Scientist: The target is a putative beta-lysine N-acetyltransferase from Clostridium grantii: MCEVYKKVFETYHFPIFNEDYIEKTMNQNLIYFSIKNKEKIVSLSSTEMDYTSKSVEMTDFATLSEYRGKGFSVFLLNKMEEEMRQKNFHVAYTIARAVSYGMNITFSKLNYKYAGTLINNTNISGDLESMNVWYKILD

The starting design is a 63-residue minibinder: MRLRFRRFLRRDLQRPPDFPEGGVSVRRARDRNGNPITIIEIYDPETDTYLVFIFYDDDDDFL

How does it sit?

Colleague: It lies mainly against the target's strands. Binder I40, I42, L51, F53 and F55 cover a largely hydrophobic surface that includes target V91, Y93, I95, A115, L118, V133 and Y135. Binder D44 and E46 form salt bridges with target K113, while binder R4 and R7 pair with target E57. All structures and binding outcomes here are predictions, with no affinity measurements behind them.

Scientist: What does I to V at position 42 of the binder do?

Colleague: Predicted binding is stronger, and this becomes the parent sequence, the design that further mutations build on. Valine, in the third strand, keeps isoleucine's contacts with target A115 and Y135, and binder I40 now reaches target G116. Trimming a methyl group may let the strand settle closer.

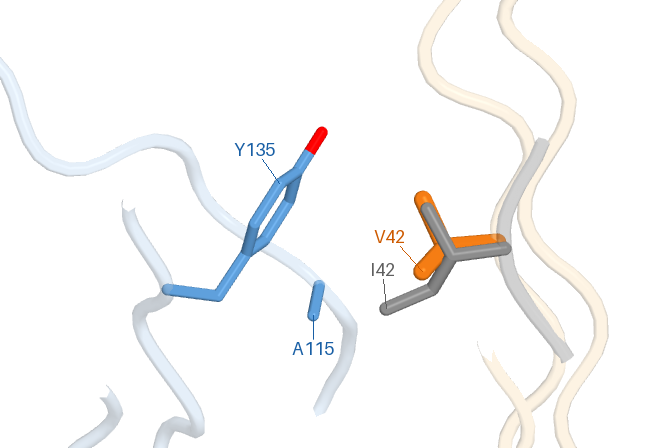
I to V at position 42 beside target A115 and Y135, with the old side chain gray, the new one orange and target residues blue. Throughout, dashed lines are the polar contacts of just the one model drawn; a bond that most other predictions lack is treated as absent in the text.

Scientist: And D to S at position 44 with L to Y at position 51?

Colleague: Computed binding goes down sharply, so the parent sequence stays. Binder D44 paired with target K113 and hydrogen-bonded to Y135, while binder L51 lay against target V91 and Y135. The variant cannot be placed reliably, so lost charge and crowding are only possible explanations.

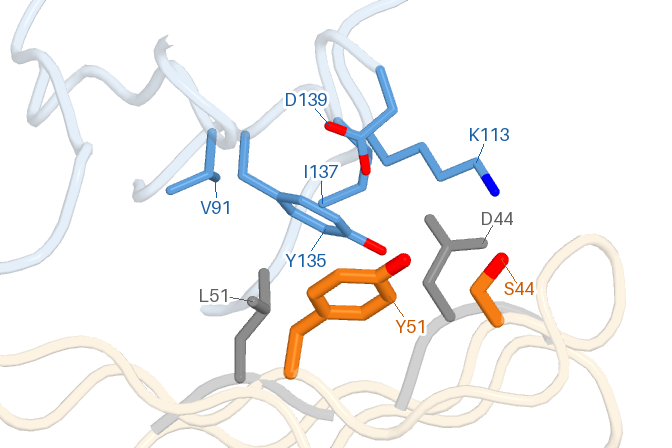
D to S at position 44 and L to Y at position 51, near target V91, K113 and Y135.

Scientist: What about D to Q at position 44 with F to V at position 55?

Colleague: That is predicted to be very damaging, and no dependable arrangement emerges. Glutamine lacks the charge that suited target K113, and valine is probably too short to cover target I95, L118 and V133 as phenylalanine did. Either could be responsible.

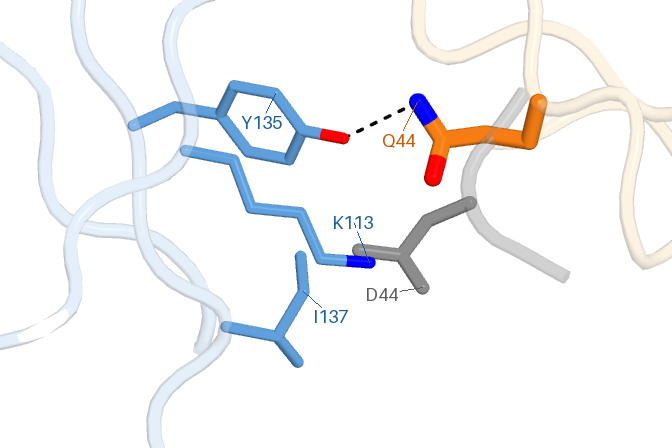
D to Q at position 44, with target K113, Y135 and I137.

Scientist: M to V at position 1, plus F to Y at position 55?

Colleague: Predicted binding is weaker, and the binder's placement is uncertain. Its M1 had no lasting contact, so suspicion falls on tyrosine, whose hydroxyl may be poorly accommodated among target I95, L118 and V133.

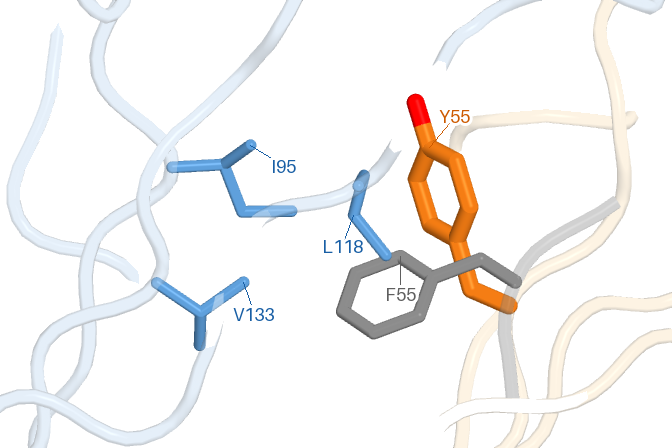
F to Y at position 55, with target I95, L118 and V133.

Scientist: How do R to V at position 2 and R to K at position 4 fare?

Colleague: They are predicted to be tolerated, with little change, and are not kept. The binder shifts, and valine gives up R2's salt bridge to the target's D60. At position 4, neither the parent sequence's arginine nor the lysine holds a steady contact.

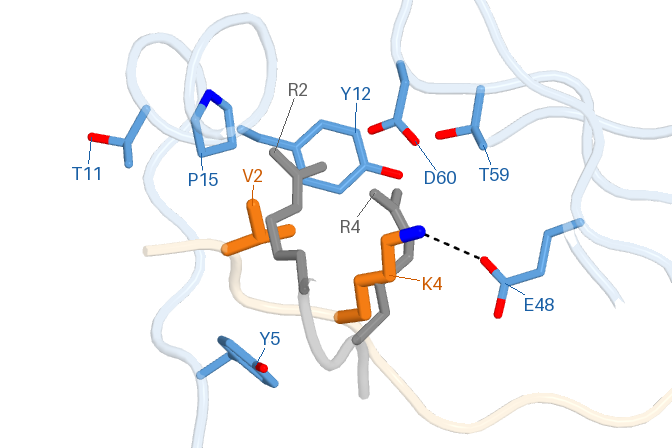
R to V at position 2 and R to K at position 4, near target Y12, E48 and D60, with the old binder overlaid on the new pose.

Scientist: What follows from L to I at position 3 and V to M at position 24?

Colleague: Computed binding goes up, and both join the parent sequence. In a binder loop, V24 only grazed target Y114, A115 and G116, whereas the longer methionine rests against Y114. Position 3 has no stable contact before or after, so methionine is the likelier contributor, though this round cannot separate them.

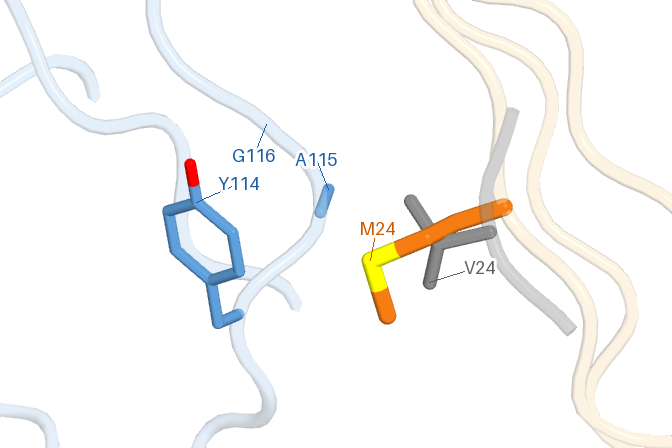
V to M at position 24, with target Y114, A115 and G116.

Scientist: Take V to Y at position 26 with R to Y at position 28.

Colleague: These second-strand mutations are predicted to be harmful. Binder Y26 leans on target T117, which valine only brushed, but Y28 loses arginine's light touch on target I119 and N120. Binder I40 also leaves target V133, suggesting that the rings disturb nearby packing.

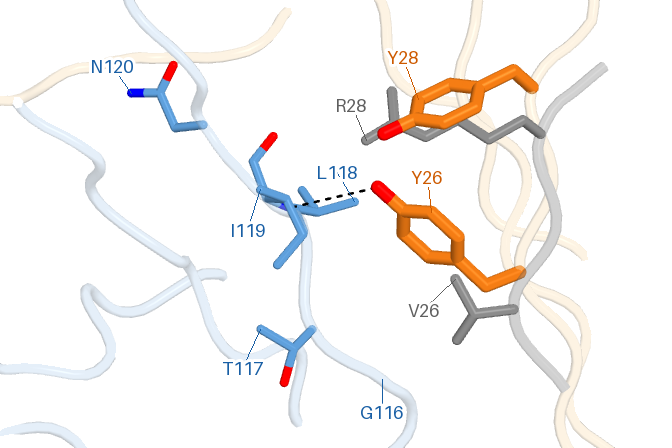
V to Y at position 26 and R to Y at position 28, along target G116 through N120.

Scientist: And L to F at position 51 with F to K at position 55?

Colleague: Predicted binding is weaker. The binder sits differently, with F51 retaining target V91 and Y135 and adding I137. Binder K55 pairs with target E57 instead of covering I95, L118 and V133, and that salt bridge seems a poor exchange for hydrophobic burial.

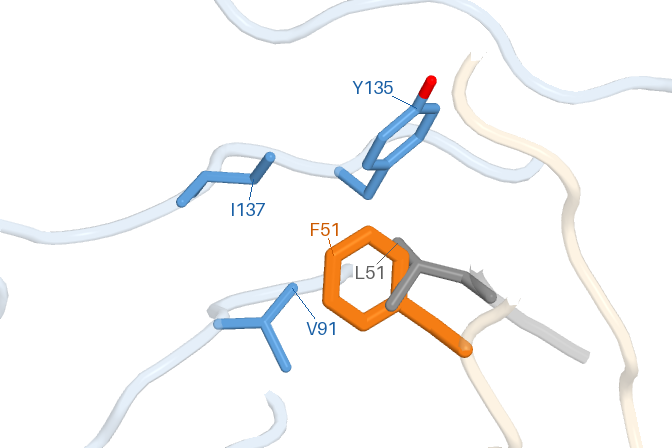
L to F at position 51, with target V91, Y135 and I137.

Scientist: What of L to F at position 9 and R to L at position 11?

Colleague: Computed binding goes down steeply. Binder L9 touched target V91, while binder R11 lay along target H90 and V91 and hydrogen-bonded to the S53 backbone. Leucine's side chain cannot make that bond, but without a trustworthy structure the cause stays open.

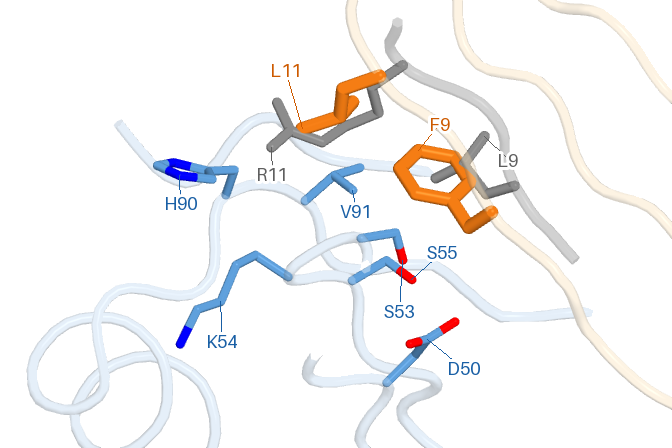
L to F at position 9 and R to L at position 11, near target S53, H90 and V91.

Scientist: Next, F to V at position 5 with D to F at position 61?

Colleague: The pair is predicted to be advantageous and is carried forward. Binder F5 only skimmed target M131; valine nestles against target S55 and Y93 as the binder shifts. Binder I3 gains target Y93 and I95, and binder R7 trades target E57 for H90, although binder L9 loses target V91 and R11 loses its backbone bond. The smaller side chain may let the first strand reseat. Position 61 has no persistent contact in either form.

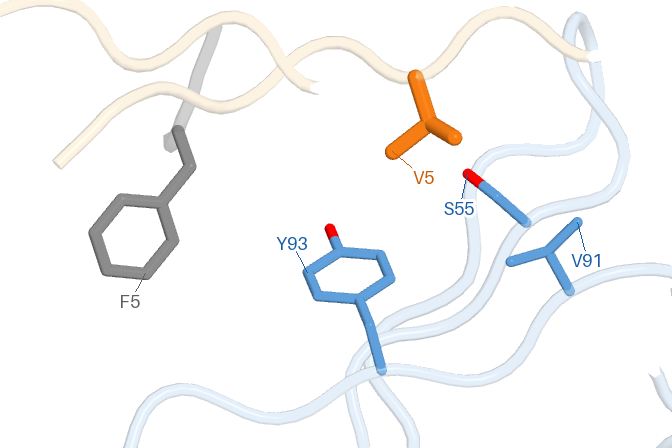
F to V at position 5, near target S55, V91 and Y93, with the old binder overlaid on the new pose.

Scientist: D to M at position 44, together with F to H at position 55?

Colleague: Predicted binding is much weaker. In a different binding arrangement, methionine touches target V91, Y135 and I137 but cannot reproduce aspartate's salt bridge and hydrogen bond. The more polar histidine loses phenylalanine's hydrophobic contacts.

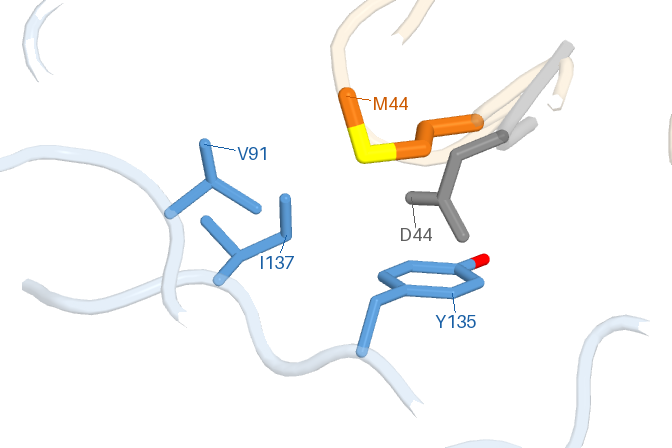
D to M at position 44, near target V91, Y135 and I137, with the old binder overlaid on the new pose.

Scientist: How about D to E at position 44 and E to Q at position 46?

Colleague: They are predicted to be very harmful. Binder E44 still bonds to target K113 and Y135, but neutral Q46 loses its salt bridge to that lysine. The backbone hydrogen bond between binder G23 and target A115 also disappears, despite added packing by binder M24. The lost charge, glutamate's extra length or both may matter.

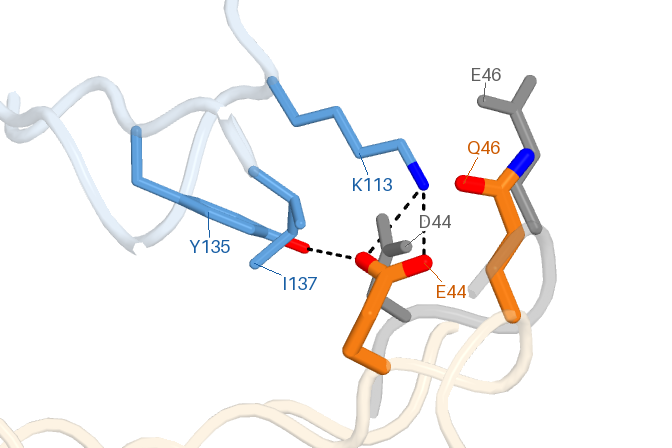
D to E at position 44 and E to Q at position 46, with target K113, Y135 and I137.

Scientist: And I to M at position 3 with Y to R at position 43?

Colleague: Computed binding goes down a long way. Methionine loses isoleucine's hold on target Y93 and I95, the binder shifts, and its G23 backbone bond breaks. Neither residue at position 43 steadily engages the target, so any effect there is presumably indirect.

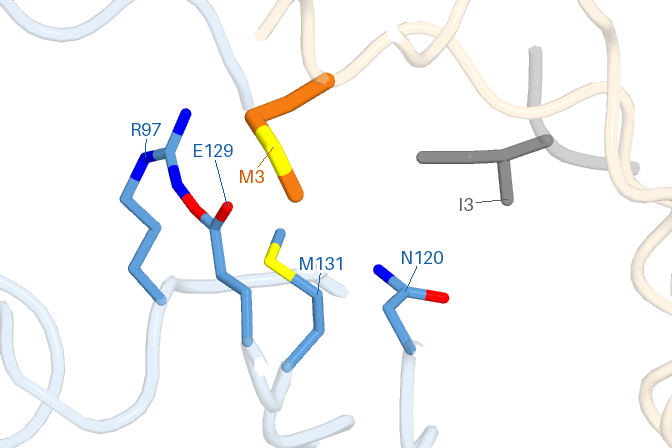
I to M at position 3, near target R97, N120, E129 and M131, with the old binder overlaid on the new pose.

Scientist: What happens with F to M at position 55 and D to H at position 60?

Colleague: Predicted binding is far weaker. Methionine keeps target I95 and L118 but misses V133, and histidine merely brushes target G126. Binder G23 and I40 lose contacts with target A115. A flexible chain may fill this site less well than a flat ring.

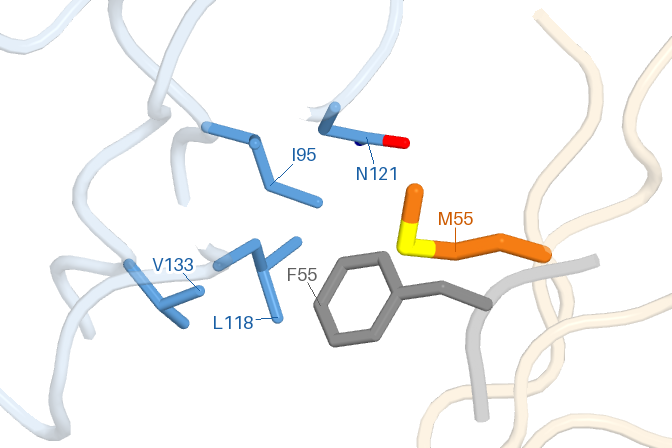
F to M at position 55, with target I95, L118, N121 and V133.

Scientist: D to L at position 60, plus F to P at position 62?

Colleague: This round is predicted to be helpful, and both mutations enter the parent sequence. Where aspartate had no steady partner, leucine meets target L118 and M131. Binder F61 now lies against target I119 and M131, although binder I3 lets go of target I95. Proline loses a faint contact with target N121 but may help shape the loop.

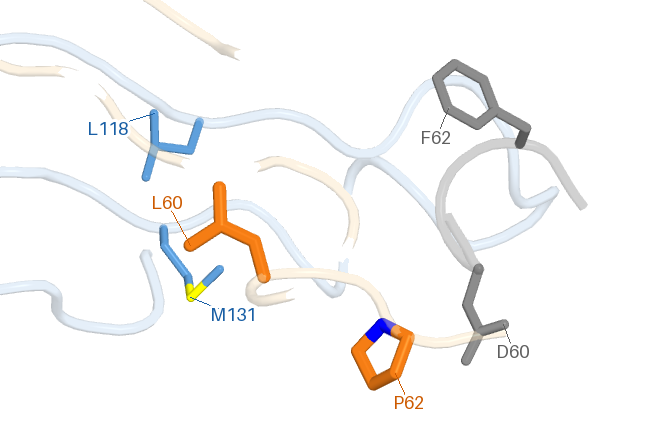
D to L at position 60 and F to P at position 62, near target L118 and M131, with the old binder overlaid on the new pose.

Scientist: What about R to Y at position 7 with F to I at position 55?

Colleague: The combination is predicted to be severely damaging. Tyrosine keeps target H90 and V91 and bonds to the S53 backbone, but forfeits arginine's salt bridge with target D139. Isoleucine retains only target L118, and binder L60 and F61 both leave target M131.

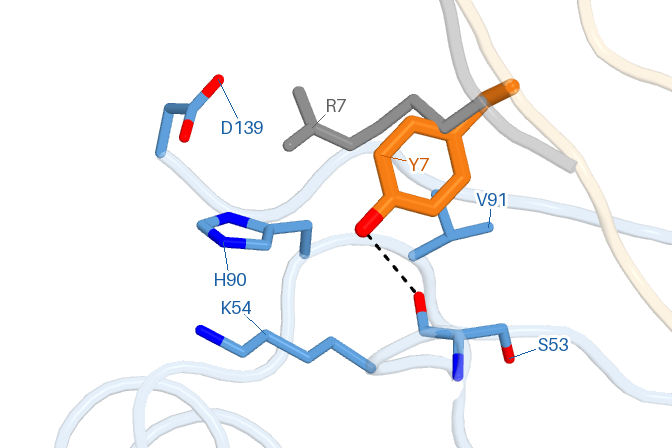
R to Y at position 7, with target S53, H90, V91 and D139.

Scientist: And V to L at position 42 with F to N at position 55?

Colleague: Computed binding goes down heavily, with no credible placement for the binder. Leucine might crowd target A115 and Y135, where valine fitted, and polar asparagine seems ill suited to the greasy patch under phenylalanine.

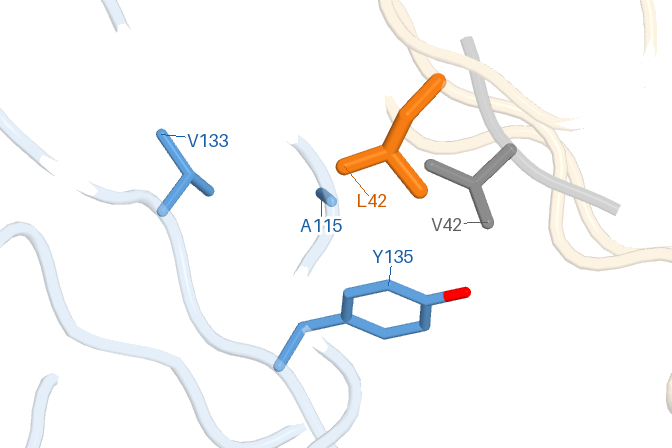
V to L at position 42, with target A115, V133 and Y135.

Scientist: R to E at position 28, along with F to T at position 55?

Colleague: Predicted binding is much weaker. The binder shifts, and neither new residue finds a lasting partner. Arginine's hydrogen bond to the target I119 backbone is gone, as is phenylalanine's packing, and extra contacts from binder M24 apparently cannot compensate.

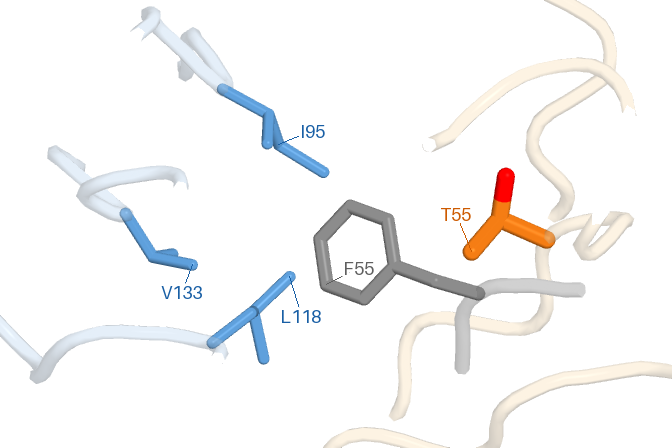
F to T at position 55, with target I95, L118 and V133.

Scientist: How do E to G at position 46 and F to L at position 61 fare?

Colleague: They are predicted to be harmful and are dropped. Glycine cannot form the salt bridge to target K113. Leucine only grazes target N121 and T122, whereas phenylalanine spanned target L118, I119, N120, E129 and M131. Binder L60 loses its packing too, suggesting that these loop neighbors work together.

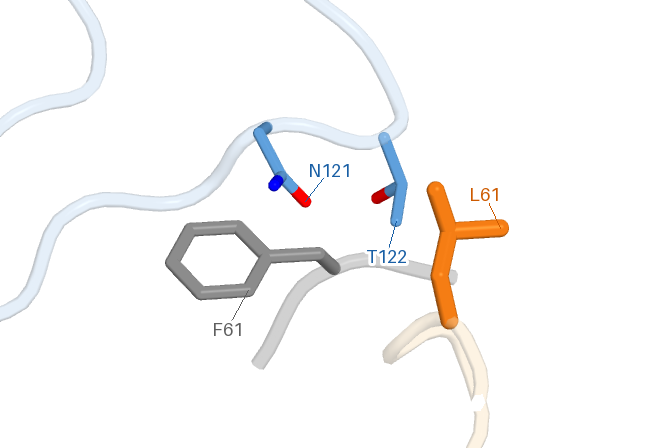
F to L at position 61, near target N121 and T122, with the old binder overlaid on the new pose.

Scientist: Which design comes out best overall?

Colleague: The parent sequence carrying I3, V5, M24, V42, L60, F61 and P62: MRIRVRRFLRRDLQRPPDFPEGGMSVRRARDRNGNPITIIEVYDPETDTYLVFIFYDDDLFPL

Its predicted binding is far stronger than the starting design's, and its interface is modelled with confidence.

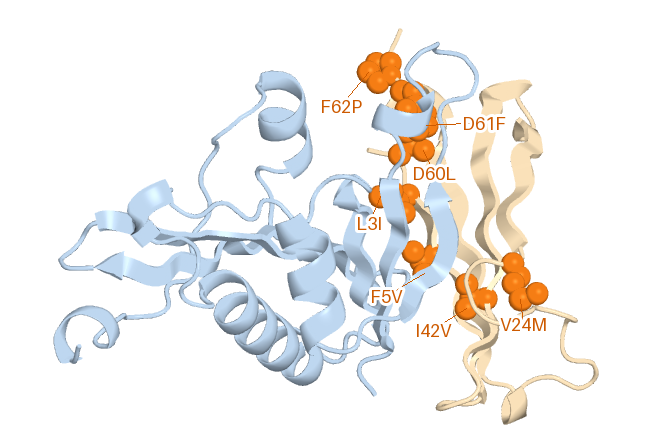
The final complex, with the target pale blue, the binder pale orange and side chains that differ from the start as orange spheres.

Scientist: So what does this target want from a binder?

Colleague: The predictions favor a closely fitted hydrophobic face. That means phenylalanine at position 55 over target I95, L118 and V133, compact valine at 42 against target A115 and Y135, and binder I40, L51 and F53 alongside. Branched residues at positions 3 and 5 suit target Y93, while leucine at 60 and phenylalanine at 61 extend the interface over target L118 and M131.

Around that face, they favor aspartate at 44 and glutamate at 46 for target K113, arginine at 7 for target D139, and arginine at 28 for the target I119 backbone. The backbone bond from binder G23 to target A115 also looks worth preserving.

They argue most against replacing binder F55 or D44. Every such variant has weaker predicted binding, even with similar chemistry, although each carries a second mutation that could share the blame. Avoid adding new contacts at the expense of those two.